Biochemist: Which surface of the target, a bacterial peptidase C39 domain-containing protein, does this minibinder cover?

The target sequence is MREIKYIKQPTKYLCGQACVAMIANVPVDDVIQVMHNDKGTGKKDIAKALEHYGITQAKTMTKADNSTPLPSVCILKVLLPKYSHWILYYYGKYYDPEFGLMDELYGRARIQSYLELFIDE

The starting binder is MNLDELSLEELERLFYERYVEHQPPEDGPETKAEKIEYAKREYGEDLGLLSGPDERIESAEELRALIRALEAWEEEFEEEIRDRRHGRHRRR

Co-folded model of the target and the binder:
Amino acid sequence: MREIKYIKQPTKYLCGQACVAMIANVPVDDVIQVMHNDKGTGKKDIAKALEHYGITQAKTMTKADNSTPLPSVCILKVLLPKYSHWILYYYGKYYDPEFGLMDELYGRARIQSYLELFIDE
Amino acid sequence: MNLDELSLEELERLFYERYVEHQPPEDGPETKAEKIEYAKREYGEDLGLLSGPDERIESAEELRALIRALEAWEEEFEEEIRDRRHGRHRRR
Repeated sequence: MREIKYIKQPTKYLCGQACVAMIANVPVDDVIQVMHNDKGTGKKDIAKALEHYGITQAKTMTKADNSTPLPSVCILKVLLPKYSHWILYYYGKYYDPEFGLMDELYGRARIQSYLELFIDE
Repeated sequence: MNLDELSLEELERLFYERYVEHQPPEDGPETKAEKIEYAKREYGEDLGLLSGPDERIESAEELRALIRALEAWEEEFEEEIRDRRHGRHRRR
């Protein structure tokens, strides 16, 4: 299990880029360039960047809710009151680019799906 | 703002501006109208206002209810975030 250095998103739109930056251990600006996107990201943007950094990922998002057991490493798609949001989940910890590193997800967030990642230890 | 005084058109404009315009891209919806319907579906199902694929949020009354539920959820979420940031244990 490797150490994940927490990275706060530079602006409110960059949660997807920040999640990739954390798992790939690169600056957010590198991820922005790889995606050619400095705004909100969809799954396709995230997958493109993960592939660039050689990070193995599931082929599709897996549907989930707040009670779904999560794999050890995944990127969560979470619905918040005003927008959808990306959070890195790594061995029981939530690396939220907007709200910080947490042991538990906020009860008022709603997990919608996740993209499982396959990381060699 | 008094949501009871807004027409359906005004409610859709408000919904779009608050909950749709700045969302990241999704597979599927391409037009503004499709993005609005996608967001109504996502939020409506998660908040229990839609119970099946054939139900839709169409009337001013339905959209007003959705926006009120979103406003209530936002208030609760912001309170939770403040409590976590300050380490408070005030949930009772």

Structural biologist: It covers strands and loops where the target's Leu79, Leu80, Pro81, Phe99 and Tyr106 offer nonpolar surface, alongside positively charged Lys77, Lys82, Arg108 and Arg110. All structures and binding effects here are computed, and only experiments could confirm them.

Biochemist: What happens with binder Phe77 to Asn and Arg84 to Leu?

Structural biologist: The mutant is predicted to bind much worse than the start. In the binder's third helix, Phe77 rests against target Leu80, Pro81, Phe99, Tyr106 and Arg108, while Arg84 hydrogen-bonds to the target backbone at Glu104 and Leu105. The mutant has no reliable placement, and either loss could contribute.

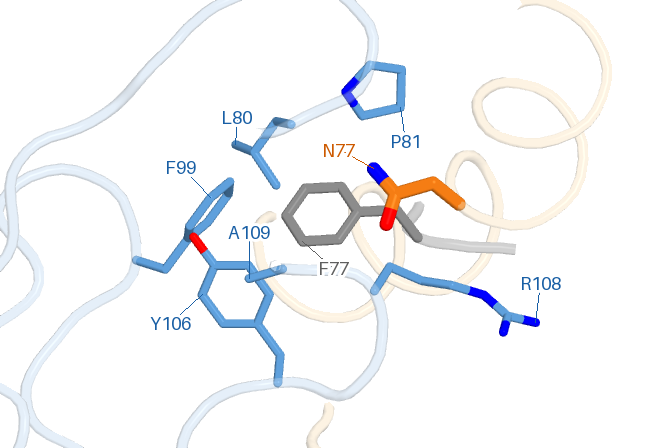
Phe77 to Asn, with the old side chain gray, the new one orange, and target residues including Leu80, Phe99 and Tyr106 blue. In every panel, a dashed line is a polar contact in that particular model; a bond that most other predictions lack is treated as absent in the text.

Biochemist: And Phe77 to Glu alone?

Structural biologist: Predicted affinity is far lower, with no dependable bound structure. Replacing the ring with a carboxylate probably removes packing and puts charge against a largely nonpolar patch.

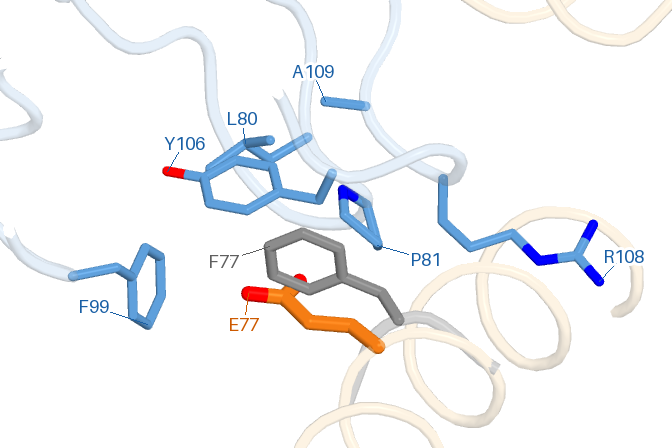
Phe77 to Glu, overlaid on the earlier pose beside target Leu80, Phe99 and Tyr106.

Biochemist: What about Glu42 to Lys with Glu80 to Arg?

Structural biologist: That pair is expected to reduce affinity sharply. Binder Glu42, in the second helix, hydrogen-bonds to target Gln112, and binder Glu80 to the backbone of target Gly107 and Arg108. The new contacts are uncertain, but reversing both charges may bring repulsion from this positive surface.

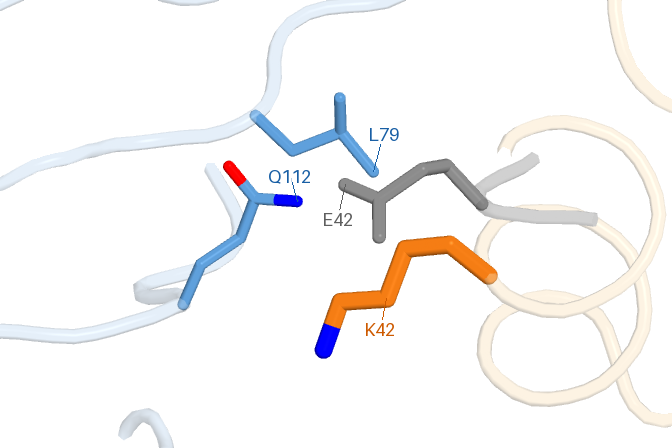
Glu42 to Lys near target Leu79 and Gln112.

Biochemist: How does Glu42 to Tyr with Phe77 to Ser fare?

Structural biologist: The modelled interaction gets much weaker, and no convincing arrangement emerges. Serine is probably too small and polar to replace the ring, though the tyrosine's share is unknown.

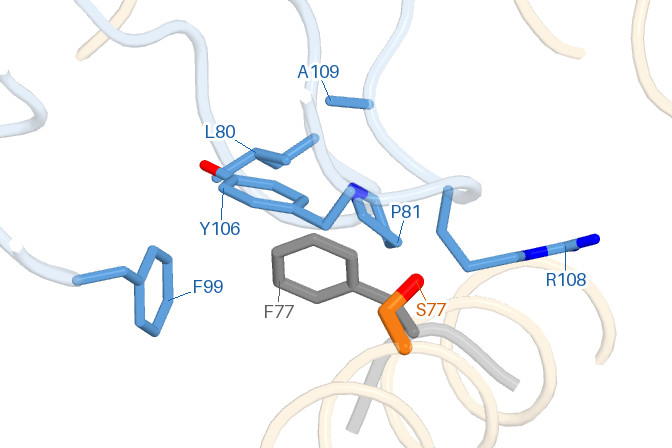
Phe77 to Ser beside target Leu80, Phe99 and Tyr106.

Biochemist: And Val20 to Leu, in the first helix?

Structural biologist: It is predicted to bind worse. Neither side chain touches the target consistently, so the contacts don't explain it.

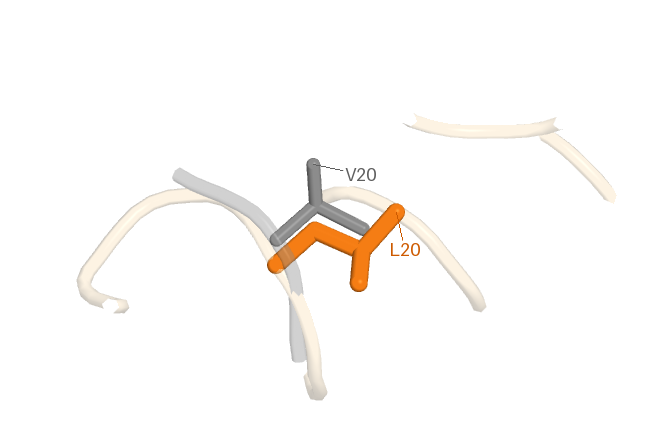
Val20 to Leu, with no target residue near enough to show.

Biochemist: What does Glu26 to Asp do?

Structural biologist: Predicted affinity is about unchanged. Either acid at this second-helix position forms a salt bridge with target Lys77, suggesting that a shorter reach suffices. The starting binder remains the current lead.

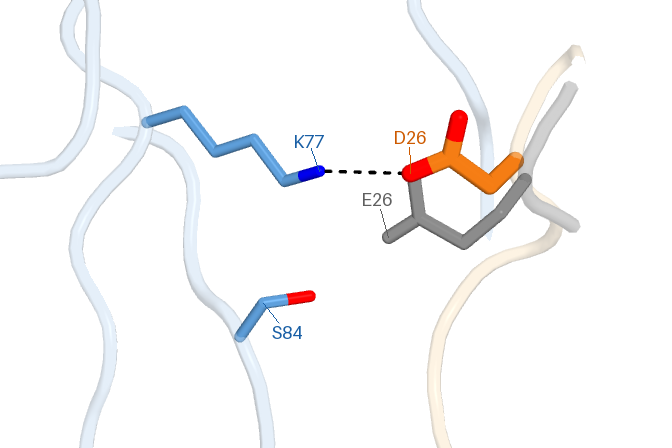
Glu26 to Asp near target Lys77 and Ser84.

Biochemist: How about Phe77 to Leu with Glu80 to Lys?

Structural biologist: This mutant is predicted to bind far worse and cannot be placed reliably. Leucine offers less surface than the ring, and lysine may repel target Arg108, but their effects can't be separated.

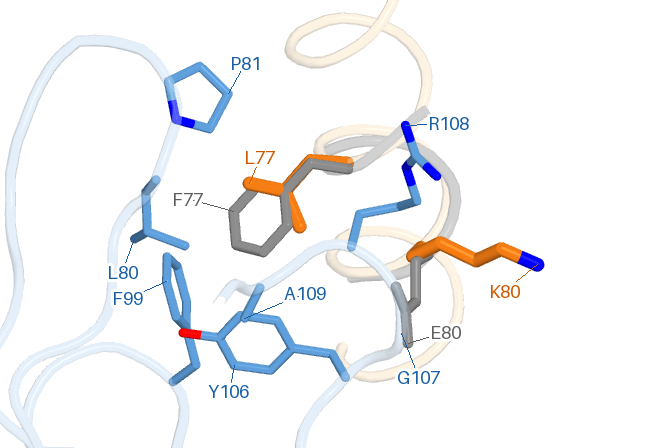
Phe77 to Leu and Glu80 to Lys beside target Phe99, Tyr106 and Arg108.

Biochemist: And Leu70 to Ala with Trp73 to Met, in the third helix?

Structural biologist: The modelled interaction gets weaker. Binder residue 70 only grazes target Pro81 either way. Trp73 spans target Leu79, Leu80, Pro81, Arg108 and Arg110 and hydrogen-bonds to the Arg108 backbone, whereas methionine keeps just the packing against Pro81 and Arg108. That smaller footprint may outweigh a new salt bridge between binder Asp46 and target Arg110.

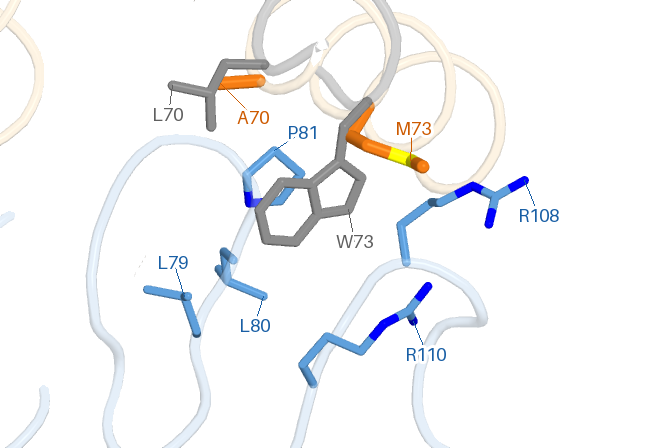
Trp73 to Met and Leu70 to Ala near target Leu79, Pro81 and Arg108.

Biochemist: What comes of Tyr19 to Phe with Glu76 to Gln?

Structural biologist: Together they are expected to reduce affinity. Tyr19 lies against target Pro81 and Lys82, which phenylalanine merely brushes. Glutamine replaces Glu76's salt bridge to target Arg108 with a hydrogen bond. Looser packing and lost charge pairing could both matter.

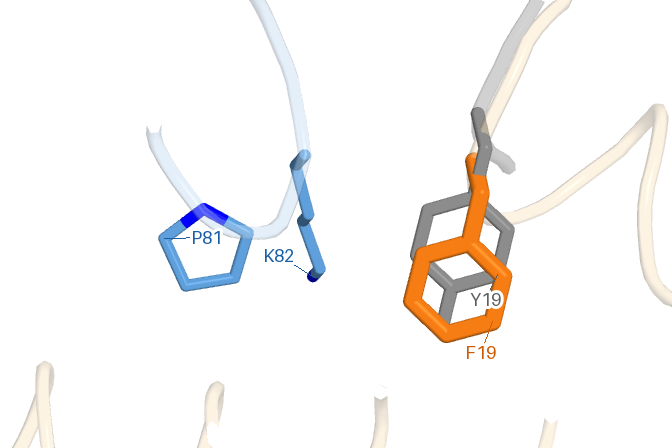
Tyr19 to Phe beside target Pro81 and Lys82.

Biochemist: And Tyr43 to Ile with Ile81 to Phe?

Structural biologist: Predicted affinity is much lower, with no trustworthy pose. Tyr43 contacts target Leu79 and Pro81 and hydrogen-bonds to the latter's backbone, while binder Ile81 meets target Phe99 and Tyr106. Isoleucine lacks tyrosine's hydroxyl, and phenylalanine might crowd those target rings.

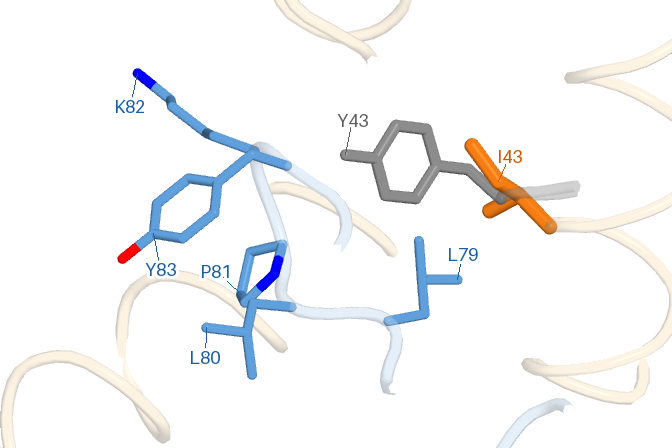
Tyr43 to Ile near target Leu79 and Pro81.

Biochemist: What about the loop mutations Gln23 to Glu and Ser51 to Pro?

Structural biologist: The mutant is predicted to bind better and becomes the current lead. Glu23 keeps glutamine's contact with target Tyr83 and its hydrogen bonds to Ser84, and now packs against that serine too. Binder His22 gains a hydrogen bond to the target's Lys82 backbone, while binder Tyr43 loses its backbone bond. The added charge may suit this surface, or proline may stiffen its loop, although residue 51 makes no lasting target contact.

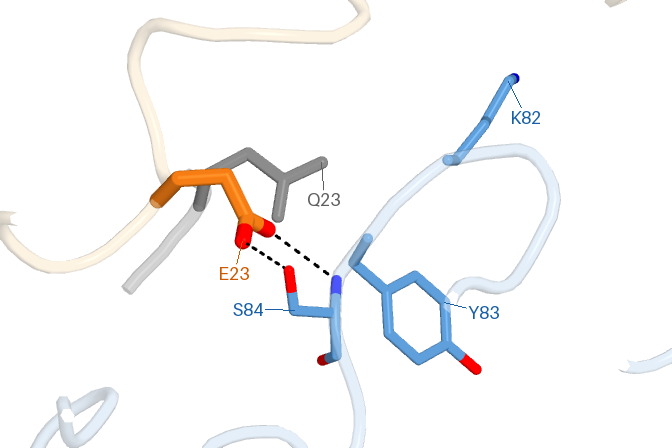
Gln23 to Glu beside target Lys82, Tyr83 and Ser84.

Biochemist: On that lead, what do Tyr43 to His and Phe77 to Leu do?

Structural biologist: They are expected to reduce affinity greatly. Histidine preserves the contact with target Leu79, but leucine no longer reaches target Phe99, and binder His22 loses its new bond. The ring at 77 may be needed to span the patch, though this pair doesn't isolate it.

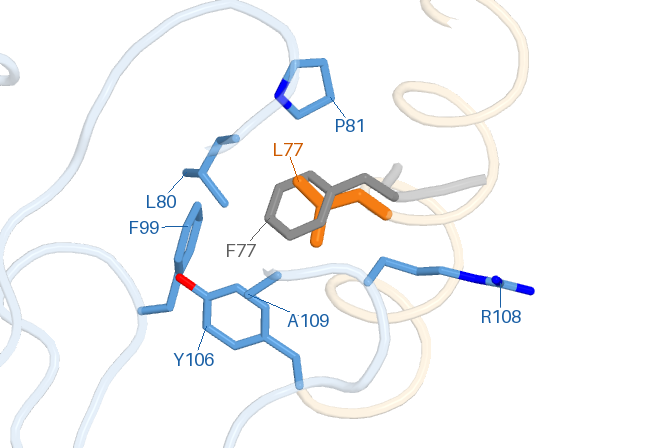
Phe77 to Leu near target Leu80, Phe99 and Tyr106.

Biochemist: And Glu12 to Arg with Leu70 to Phe?

Structural biologist: The modelled interaction gets stronger, so both join the current lead. Residue 12 has no persistent target contact, and residue 70 still only skims target Pro81, but the binder shifts. Its Asp27 leaves target Lys44 and takes over from binder Glu26 in pairing with target Lys77. Its Lys35 now meets target Leu79 and hydrogen-bonds to the Leu80 backbone. The benefit may come from this repositioning.

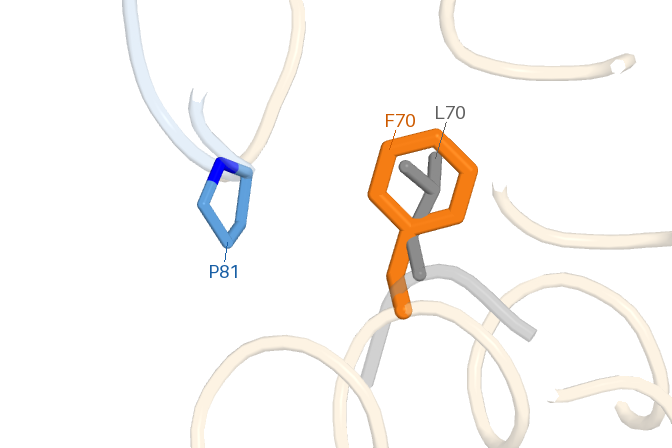
Leu70 to Phe beside target Pro81.

Biochemist: What does Glu23 to Asp do?

Structural biologist: Predicted affinity stays similar, and the current lead keeps Glu23. Aspartate retains the backbone bond to target Ser84 but loses the side-chain bond and the Tyr83 contact. New links, from binder Thr31 to target Gln112 and binder Arg90 to target Glu104, may compensate.

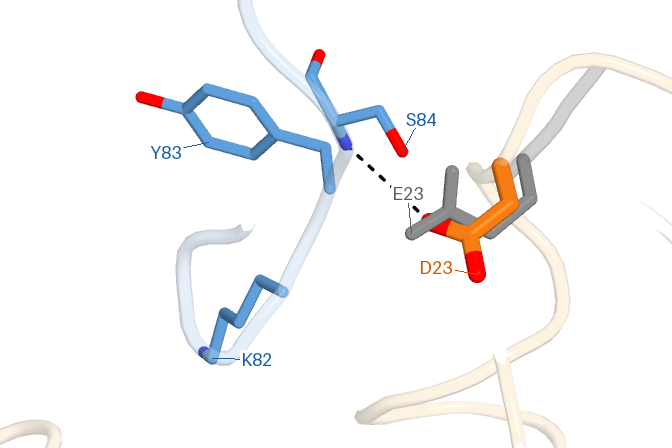
Glu23 to Asp near target Tyr83 and Ser84.

Biochemist: How about Glu34 to Ser with Phe77 to Ile?

Structural biologist: This mutant is predicted to bind worse. Serine still hydrogen-bonds to target Gln112 but no longer packs against it, and isoleucine misses target Phe99 and Tyr106. New polar contacts elsewhere apparently don't make up the difference.

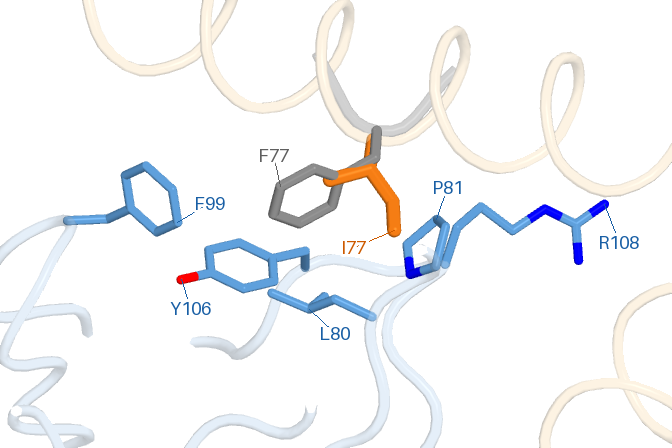
Phe77 to Ile beside target Leu80, Phe99 and Tyr106.

Biochemist: And Gly28 to Arg?

Structural biologist: It is expected to enhance affinity, and it joins the current lead. Neither residue steadily contacts the target, and binder Glu23 loses its packing against target Tyr83, so contacts offer no explanation. Replacing flexible glycine might stabilize the second helix.

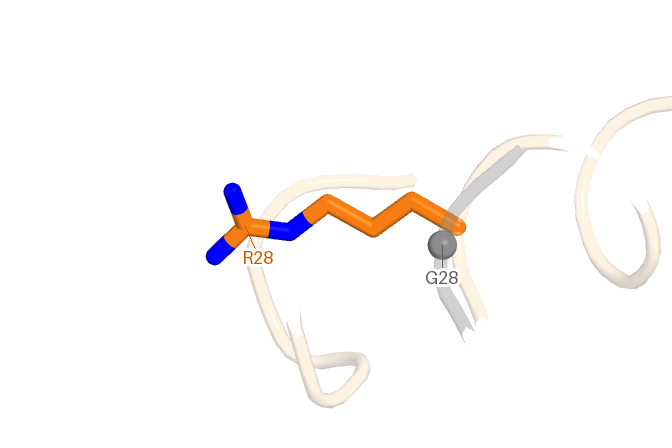
Gly28 to Arg, with no target residue close enough to draw.

Biochemist: Which design is best overall?

Structural biologist: The one combining Glu12 to Arg, Gln23 to Glu, Gly28 to Arg, Ser51 to Pro and Leu70 to Phe. It is predicted to bind far better than the start, with a confidently modelled interface.

Its sequence is MNLDELSLEELRRLFYERYVEHEPPEDRPETKAEKIEYAKREYGEDLGLLPGPDERIESAEELRALIRAFEAWEEEFEEEIRDRRHGRHRRR

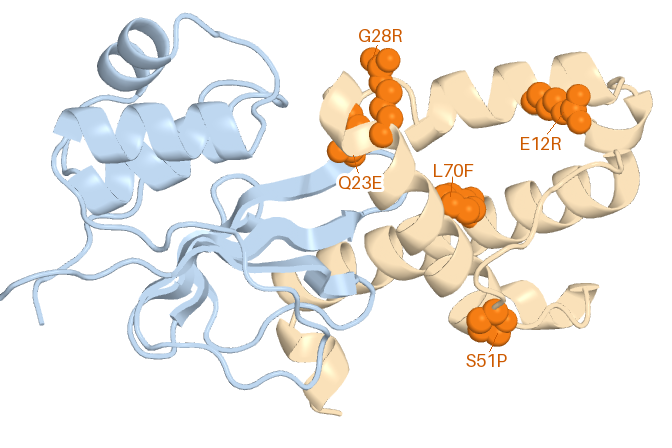
The whole final complex, with the target pale blue, the binder pale orange and the mutated side chains as orange spheres.

Biochemist: So what does this target want from a binder?

Structural biologist: The predictions favor large aromatics at binder positions 73 and 77: tryptophan over target Leu79, Leu80 and Pro81, and phenylalanine reaching target Phe99 and Tyr106. Binder Tyr19 and Ile81 extend that packing, and Arg84 bonds to the target backbone.

Around this core they favor acids. Binder Asp27, Glu74 and Glu76 pair with target Lys77, Lys82 and Arg108 respectively, and binder Glu30 and Glu34 with target Lys63, while the binder's Glu23 and Glu80 accept backbone hydrogen bonds. Positions with little direct contact can matter too.

They argue most directly against an acid at 77. On the less certain evidence of paired mutations, they also disfavor smaller side chains at 73 or 77 and positive charge at 80.